# Mutating a minibinder against an Echinicola nuclear transport factor 2 family protein

The target is a nuclear transport factor 2 family protein from Echinicola, or possibly one domain of it.

Target sequence: MTEKGKFLKSFNEAFANGDIKTVLDAMTDDVEWVIVGDKTILGKAAVQSELQQMMPKAPLKISLAQIITHGKEAAVSGKIKMKDESLYAFCDTYEFSGFKNPKIKKMVSFVIKVDQTA

Starting minibinder: SEENESEEEREARILRIARRLGREVVDKAAKEGKTRSEVVDEMMRELARKRKGKKFNKAAVYRLLLRLARMIMFGADDEPVLKVGKELMAALN

Computed backbone of the complex, before any changes:
Amino acid sequence: MTEKGKFLKSFNEAFANGDIKTVLDAMTDDVEWVIVGDKTILGKAAVQSELQQMMPKAPLKISLAQIITHGKEAAVSGKIKMKDESLYAFCDTYEFSGFKNPKIKKMVSFVIKVDQTA
Amino acid sequence: SEENESEEEREARILRIARRLGREVVDKAAKEGKTRSEVVDEMMRELARKRKGKKFNKAAVYRLLLRLARMIMFGADDEPVLKVGKELMAALN
Repeated sequence: MTEKGKFLKSFNEAFANGDIKTVLDAMTDDVEWVIVGDKTILGKAAVQSELQQMMPKAPLKISLAQIITHGKEAAVSGKIKMKDESLYAFCDTYEFSGFKNPKIKKMVSFVIKVDQTA
Repeated sequence: SEENESEEEREARILRIARRLGREVVDKAAKEGKTRSEVVDEMMRELARKRKGKKFNKAAVYRLLLRLARMIMFGADDEPVLKVGKELMAALN
């Protein structure tokens, strides 16, 4: 797994754990977060506000499927199970600020509610 | 009577309604291939029709419904959902 792949694995685990500080530290100050079909959130302060309102205190169950990295770009797919047993599949794409000590400059999230687990 | 429910029972009812409305937006958007904004717009028109022209804070209700949908998608805890639910009930008066 590439270094950017390890970074994204840790980032998504931090997200599922509600570790807002670690999530924010992974982003640039001018980060752009596109939640497809909903809204675009611009800047780290706005991302922080969104996460504080939405993120549960207890960890969610996350399962990562594919982590693909190439140059300054990446994609991560997986599933998240909510407390009410509902299951969401996601595919997020990423653009990094650079090659060394990368931070997330742009994140595009595609999230779809799917059938319950067997 | 239902009008004399305890505060705990009232909050449980509001929480159920808030989660149901947020889920309806998420589920309908996914099922019909629409954005959540489009689904909320449709719900707003239906709500206005059902209320027979009774006024309510349309801007607030629109924002709160879309926020509830996001809360469902992020797995928000009961406390923040209940707070938005209470704001929604107030905006509908």

Every structure and binding outcome here is a computed prediction, and none has been measured.

## 1. Leu66Arg, Arg67Gln and Arg70Lys

With Leu66Arg, Arg67Gln and Arg70Lys in the binder's third helix, the mutant ranks worse than the start. Leu66 and Arg67 originally only graze the target's Asp38 and Gln53, respectively, but Arg70 forms salt bridges with its Asp38 and Glu50 and lies against its Lys39 and Met54. The mutant has no reliable pose. Lysine may span the acids less well than arginine's broad guanidinium group, though the mutations cannot be separated.

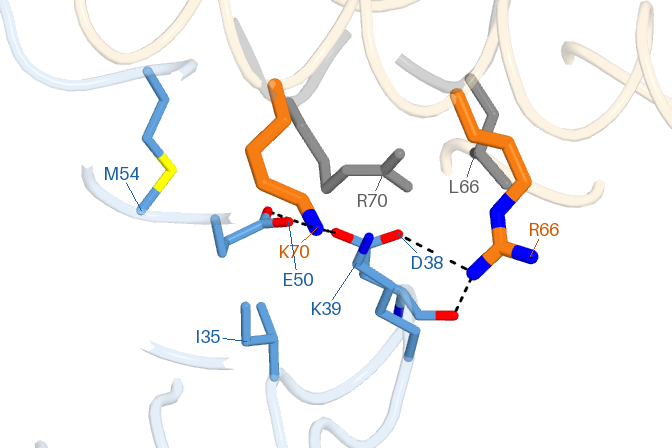
Arg70Lys and Leu66Arg near the target's Asp38, Lys39, Glu50 and Met54, with old side chains in gray, new ones in orange and target residues in blue. In every panel, a dashed line is a polar contact in that particular model; some don't hold up in repeat predictions, and the text doesn't count them.

## 2. Asp77Val

Predicted affinity falls sharply with Asp77Val. From the loop after the third helix, Asp77 rests on the target's Pro56, hydrogen-bonds to the backbone of its Lys57 and pairs with its Lys83. Valine's side chain can make neither polar interaction, which probably explains why the model no longer places the binder with confidence.

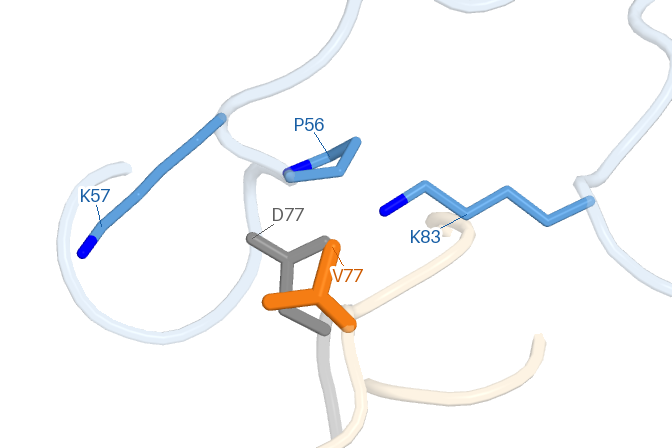
Asp77Val overlaid on the earlier pose, with the target's Pro56, Lys57 and Lys83.

## 3. Glu79Gln

Glu79Gln, in the fourth helix, is predicted to be very harmful. Glu79 has no persistent contact with the target, yet replacing its acid with an amide leaves the pose uncertain. The contacts do not explain this.

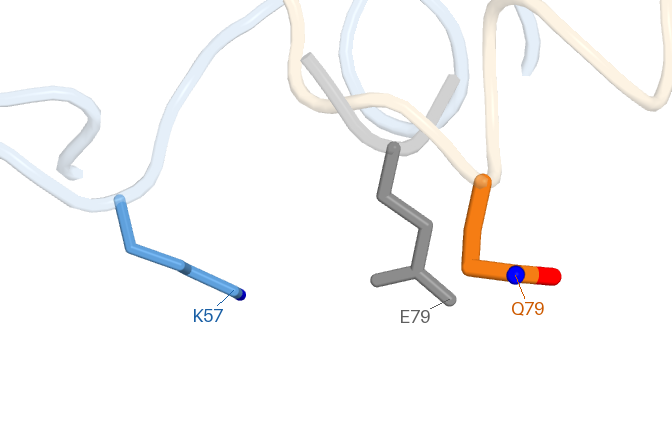
Glu79Gln and the target's Lys57.

## 4. Ile72Val, Ala76Ile and Asp77Tyr

The mutant carrying Ile72Val, Ala76Ile and Asp77Tyr is far less likely to bind, by the model. In the starting design, Ile72 brushes the target's Met82 and Tyr88, and Ala76 sits on its Met54. No convincing complex emerges after the change. Losing the carboxylate at 77 is a plausible cause, as with valine, but a branched isoleucine could also crowd the loop.

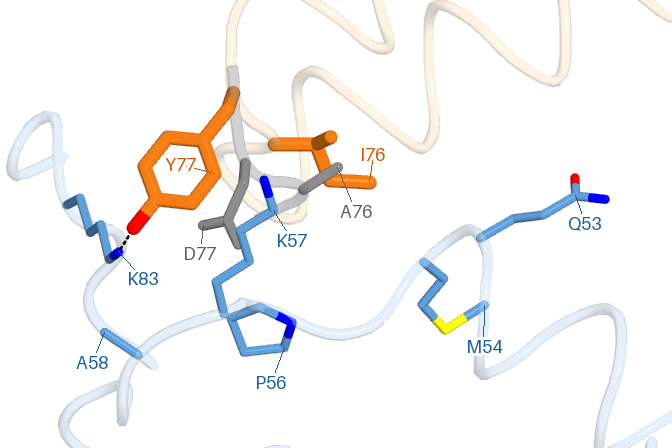
Asp77Tyr and Ala76Ile with the target's Met54, Pro56, Lys57 and Lys83.

## 5. Asp27Ser, Leu66His and Glu79Gln

Combining Asp27Ser, Leu66His and Glu79Gln gives a much worse ranking. Serine cannot keep the salt bridge from Asp27, in the first helix, to the target's Lys113, and histidine replaces a leucine at the edge of its Asp38. The pose is unresolved, but Glu79Gln does that alone, so we learn little about the other mutations.

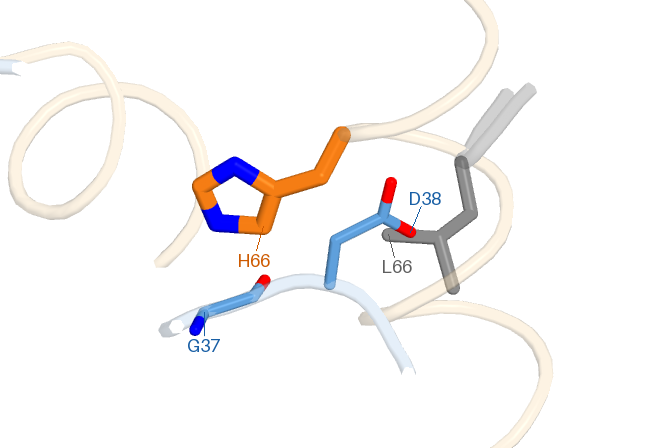
Leu66His beside the target's Gly37 and Asp38.

## 6. Arg36Lys, Arg70Lys and Ala76Pro

Arg36Lys, Arg70Lys and Ala76Pro together lower predicted affinity steeply. Arg36, in the second helix, and Arg70 both form salt bridges with the target's Asp38. The lysines preserve the charge, yet the binder finds no dependable placement. Arginine's reach and hydrogen-bonding geometry may matter here, or proline may distort the loop where Ala76 meets the target's Met54.

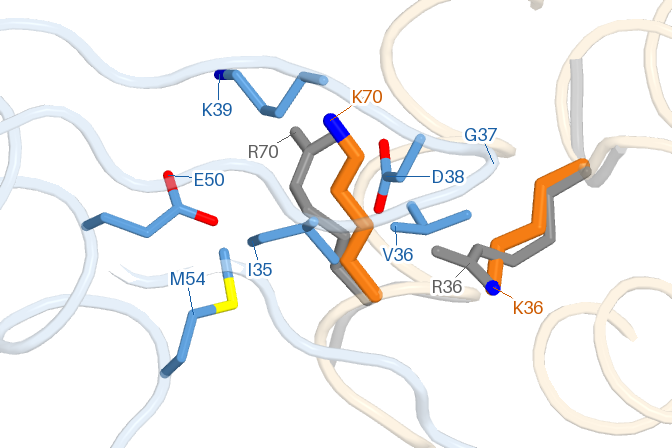
Arg70Lys and Arg36Lys overlaid on the earlier pose, with the target's Asp38, Lys39, Glu50 and Met54.

## 7. Thr35Ser, Leu66Tyr and Asp77Arg

The model finds binding much less likely with Thr35Ser, Leu66Tyr and Asp77Arg, and gives no firm pose. Serine trims the loop threonine that lies on the target's Gly37, while tyrosine adds bulk near its Asp38. My main suspect is the charge reversal at 77, which would put a positive group where the target's Lys83 had an acidic partner, though this mutant does not isolate it.

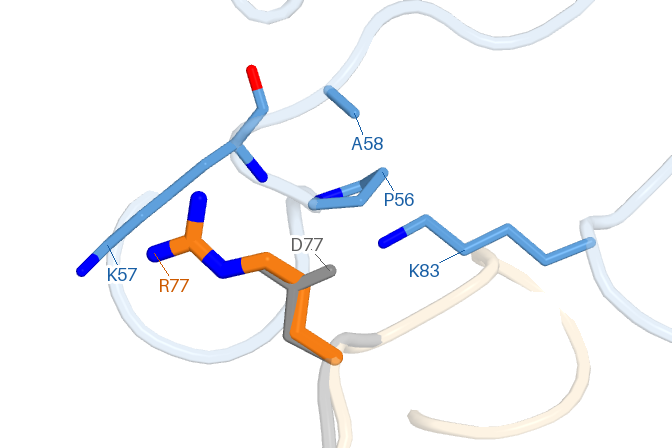
Asp77Arg overlaid on the earlier pose, near the target's Pro56, Lys57 and Lys83.

## 8. Ile72Ala and Asp77Glu

Paired, Ile72Ala and Asp77Glu rank far worse than the start, which is still the best design so far. Glutamate retains the charge that faces the target's Lys83 and adds a methylene. Alanine removes most of a hydrophobic side chain near the target's Met82 and Tyr88, one that might also support the binder's own fold. Without a trustworthy pose, either could be responsible.

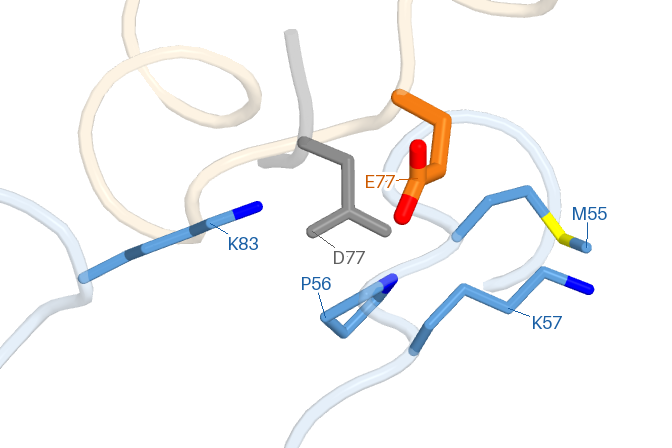
Asp77Glu with the target's Met55, Pro56, Lys57 and Lys83.

## 9. Met71Gln and Pro80Asn

Predicted affinity rises with Met71Gln and Pro80Asn. Met71, in the third helix, and Pro80, in the fourth, make only glancing contact around the target's Gln53. Now Gln71 hydrogen-bonds to the backbone of that Gln53, while Asn80 packs against it and hydrogen-bonds to the backbone of the target's Gln52. Amides seem to suit this stretch of exposed helical backbone, although their individual contributions are unknown.

The binder's Arg67 also gains a salt bridge to the target's Glu50, while coming close to the like-charged Lys39. Asp77 loses its bridge to the target's Lys83, so that pairing appears dispensable. Both mutations are carried forward in the new best design so far.

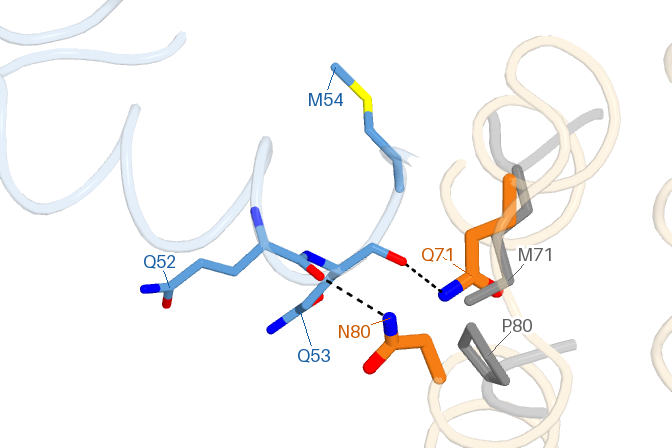
Met71Gln and Pro80Asn against the target's Gln52, Gln53 and Met54.

## 10. Arg70Tyr, Gln71Ala and Met73Val

Introducing Arg70Tyr, Gln71Ala and Met73Val is predicted to be severely harmful. Tyrosine cannot form Arg70's salt bridges to the target's Asp38 and Glu50, and alanine cannot make Gln71's hydrogen bond. Valine shortens a methionine that reaches the target's Tyr88 and Val111. Any of these losses in the third helix could account for the absence of a credible pose.

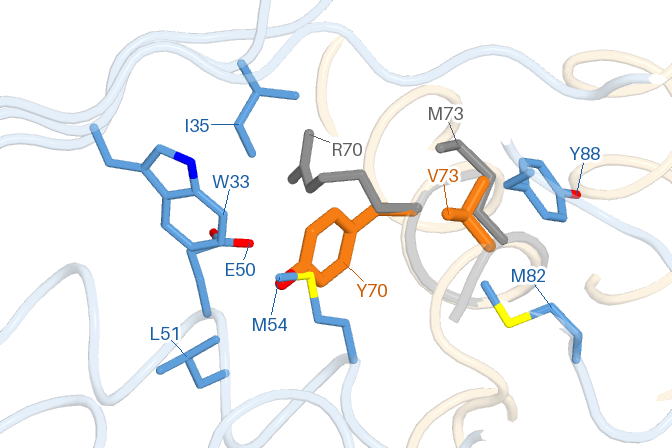
Arg70Tyr and Met73Val overlaid on the earlier pose, with the target's Glu50, Met54, Met82 and Tyr88.

## 11. Arg36Gln

Arg36Gln alone ranks far worse than the best design so far. The arginine forms a salt bridge with the target's Asp38 and hydrogen-bonds to the backbone of its Val111. Glutamine is shorter and neutral, and with it the docking becomes uncertain. Taken with the earlier lysine mutant, this suggests a need for a long, positive side chain, perhaps arginine specifically.

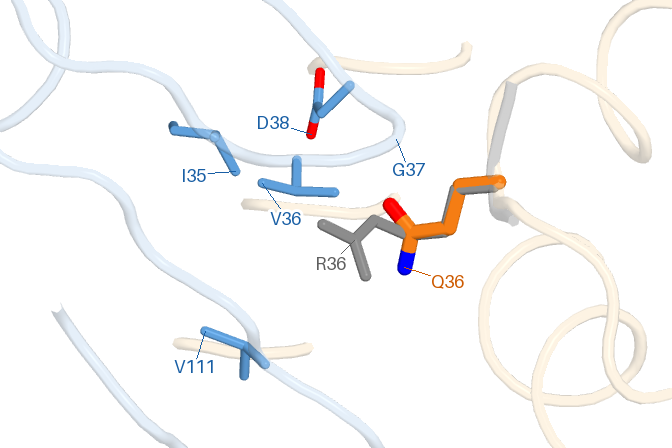
Arg36Gln overlaid on the earlier pose, with the target's Gly37, Asp38 and Val111.

## 12. Gly75Ala

Gly75Ala makes binding far less likely, by the model. Gly75 follows the third helix and only skims the target's Met54 and Pro56, so its contacts say little about why the pose is lost. The loop may need a backbone conformation that favors glycine, or may lack room for a methyl group.

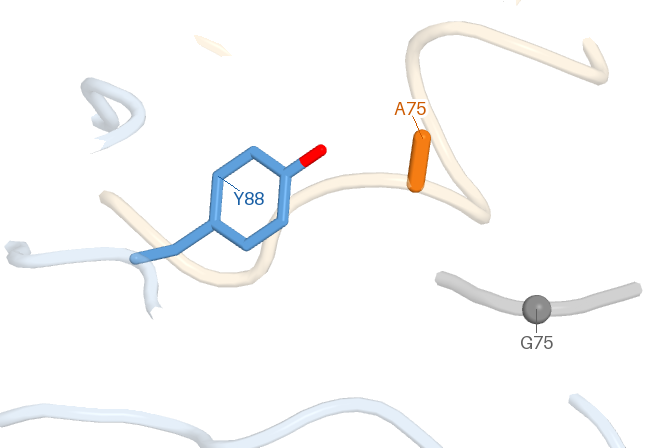
Gly75Ala overlaid on the earlier pose, with the target's Tyr88.

## 13. Asp77Glu

With Asp77Glu on its own, predicted affinity rises substantially. Glutamate keeps the hydrogen bond to the backbone of the target's Lys57 and packs on that residue, where aspartate lay on Pro56. The extra methylene may let the binder settle more comfortably while the carboxylate holds on.

Elsewhere, the binder's Ser37 gains a hydrogen bond to the target's Asp38 backbone, Gln71 gains one to its Gln53, and Phe74 reaches its Met82. Some contacts go, including Arg36's bond to the target's Val111, which therefore seems unnecessary. Glu77 is kept in the best design so far. Its poor showing in mutant 8 may reflect the accompanying Ile72Ala or the absence of Gln71 and Asn80.

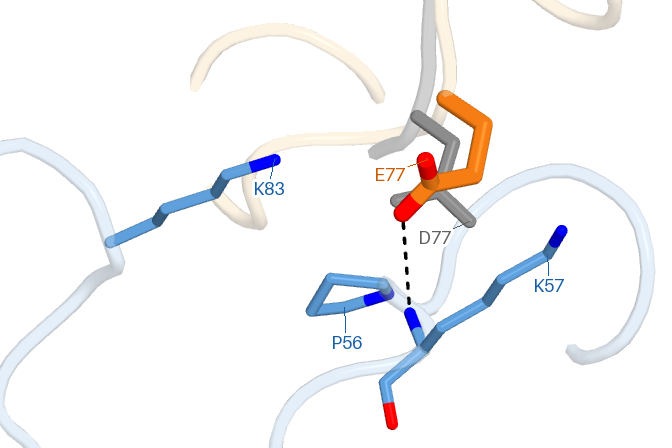
Asp77Glu alongside the target's Pro56, Lys57 and Lys83.

## 14. Ala30Ile and Arg67His

A large fall in predicted affinity follows Ala30Ile and Arg67His. Ala30, in the first helix, touches the target's Lys113, while Arg67 pairs with its Glu50 and rests on its Gln53. Histidine is shorter and mostly uncharged, so it would probably lose the salt bridge, and isoleucine may fit awkwardly against the lysine. The model offers no secure pose to decide between them.

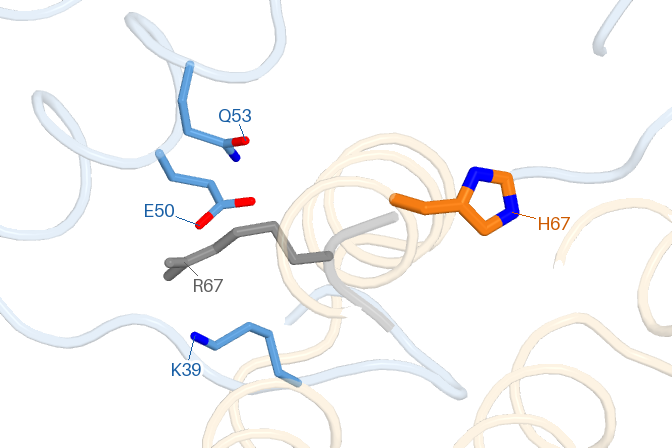
Arg67His overlaid on the earlier pose, with the target's Lys39, Glu50 and Gln53.

## 15. Ala30Ser and Asn80Gln

The Ala30Ser and Asn80Gln mutant ranks much worse. It does have a defined pose, in which Ser30 has nearly let go of the target's Lys113. Gln80 still packs on the target's Gln53 and adds hydrogen bonds to the backbone of its Gln52 and Met55. The binder's Gln71 loses a bond to that Gln53 as Arg67 gains one, and Met73 and Glu77 pick up packing. These exchanges do not readily explain so large a drop, and they show that extra hydrogen bonds need not improve a prediction.

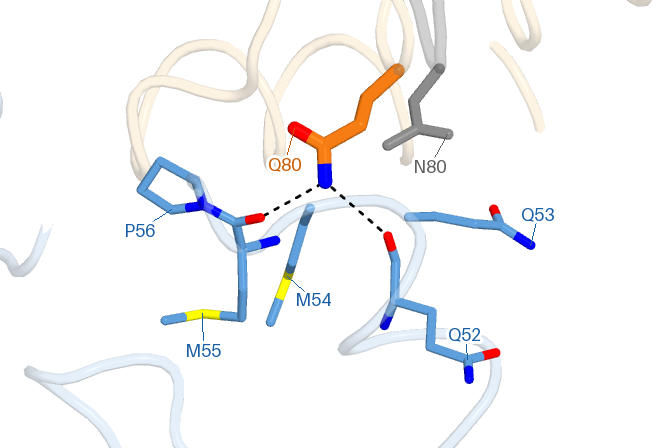
Asn80Gln with the target's Gln52, Gln53, Met55 and Pro56.

## 16. Ala30Glu, Lys52Gly and Ala69Gly

Ala30Glu, Lys52Gly and Ala69Gly are predicted to be helpful as a set. Glu30 packs on the target's Lys113, as alanine did. The charges are complementary, but no salt bridge appears, and the binder's Asp27 loses its own bridge to that lysine. Positions 52, in a loop, and 69, in the third helix, make no lasting target contact before or after.

The binder's Arg36 gains a backbone-to-backbone hydrogen bond with the target's Gly37 and packs on its Asp38, and Met73 reaches its Met82, while Arg70 stops packing on its Lys39. A small reseating of the binder may underlie the gain, but no single mutation can be credited. All three pass into the best design so far.

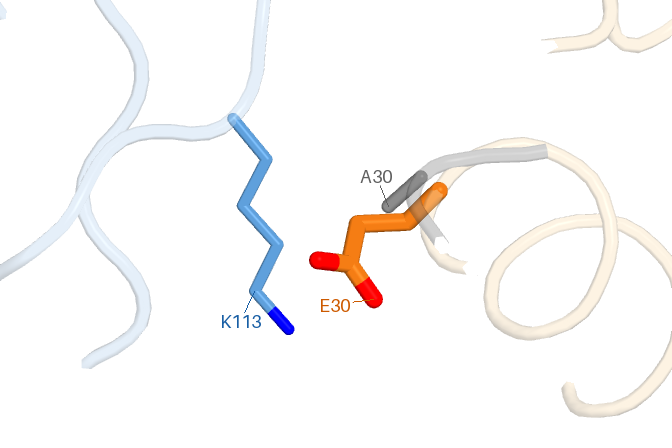
Ala30Glu next to the target's Lys113.

## 17. Ser37Arg

Ser37Arg is predicted to be harmless, with essentially no change in rank. Both serine and arginine make a backbone-to-backbone hydrogen bond with the target's Gly37. Arginine gives up serine's other bond to that glycine, but packs on the target's Gly37 and Asp38 and hydrogen-bonds to the latter's backbone. Meanwhile the binder's Leu66 loses its packing on that Asp38. The position seems tolerant because its main-chain bond survives the swap. Serine stays.

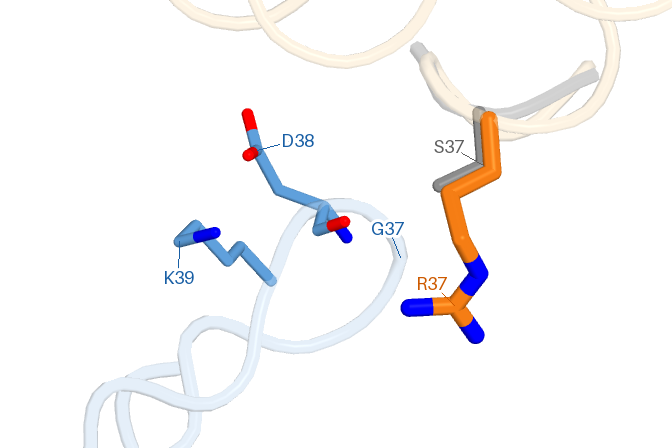
Ser37Arg with the target's Gly37, Asp38 and Lys39.

## 18. Arg63Glu and Leu66Arg

With Arg63Glu and Leu66Arg, the binder is far less likely to bind, by the model. Arg63 lies just within reach of the target's Lys39, and Leu66 packs on its Asp38. Both new charges look complementary, yet no well-defined complex results. An arginine at 66 might crowd the binder's Arg36 and Arg70, which already engage that aspartate, but the effect of Arg63Glu cannot be separated out.

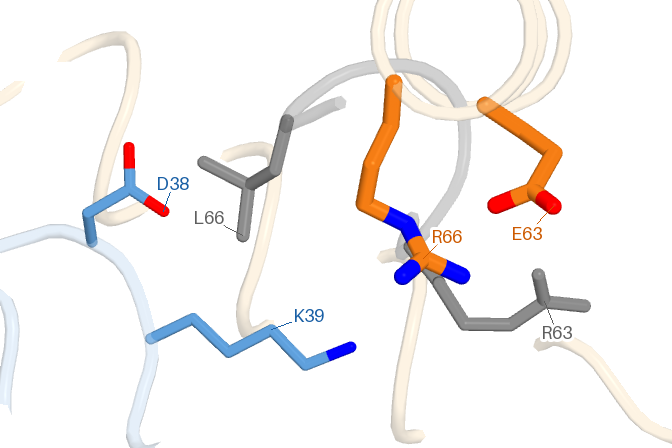
Leu66Arg and Arg63Glu overlaid on the earlier pose, with the target's Asp38 and Lys39.

## The final design and what the target wants

The best design overall is mutant 16, which carries Ala30Glu, Lys52Gly, Ala69Gly, Met71Gln, Asp77Glu and Pro80Asn. It ranks far better than the start, and its interface is predicted with confidence.

Final sequence: SEENESEEEREARILRIARRLGREVVDKAEKEGKTRSEVVDEMMRELARKRGGKKFNKAAVYRLLLRLGRQIMFGAEDENVLKVGKELMAALN

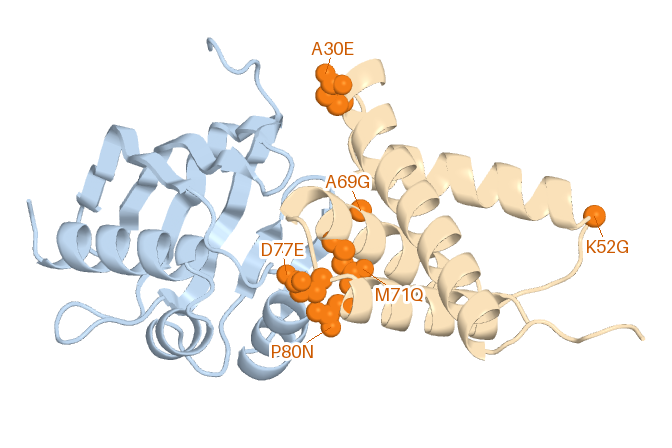
The whole final complex, with the target in pale blue, the binder in pale orange and side chains that differ from the start as orange spheres.

The predictions favor arginines at binder positions 36, 67 and 70, facing the target's Asp38 and Glu50. Only Arg36 is tested alone, but every mutant replacing any of them ranks worse. Beside them, binder residues 36 and 37 make backbone bonds to the target's Gly37, and position 37 accepts serine or arginine.

The hydrophobic contact comes from the binder's Met73, on the target's Met82, Tyr88 and Val111, and from Phe74, on its Phe15, Met54, Met55, Leu60 and Met82. Large nonpolar side chains look appropriate here, although Phe74 is never varied. Toward the rim, the model favors Gln71 and Asn80 together against the target's Gln53, and an acid at 77, best as glutamate in this background, by its Lys57 and Lys83. The binder's first helix contributes Arg23, paired with the target's Asp84, and Glu30, lying on its Lys113.

The predictions argue against removing the acid at 77 or the arginine at 36. They also disfavor Gly75Ala and Glu79Gln, even though those positions hardly meet the target. Larger polar or aromatic replacements for Leu66 appear only in combinations that rank worse, so leucine remains the safer predicted choice.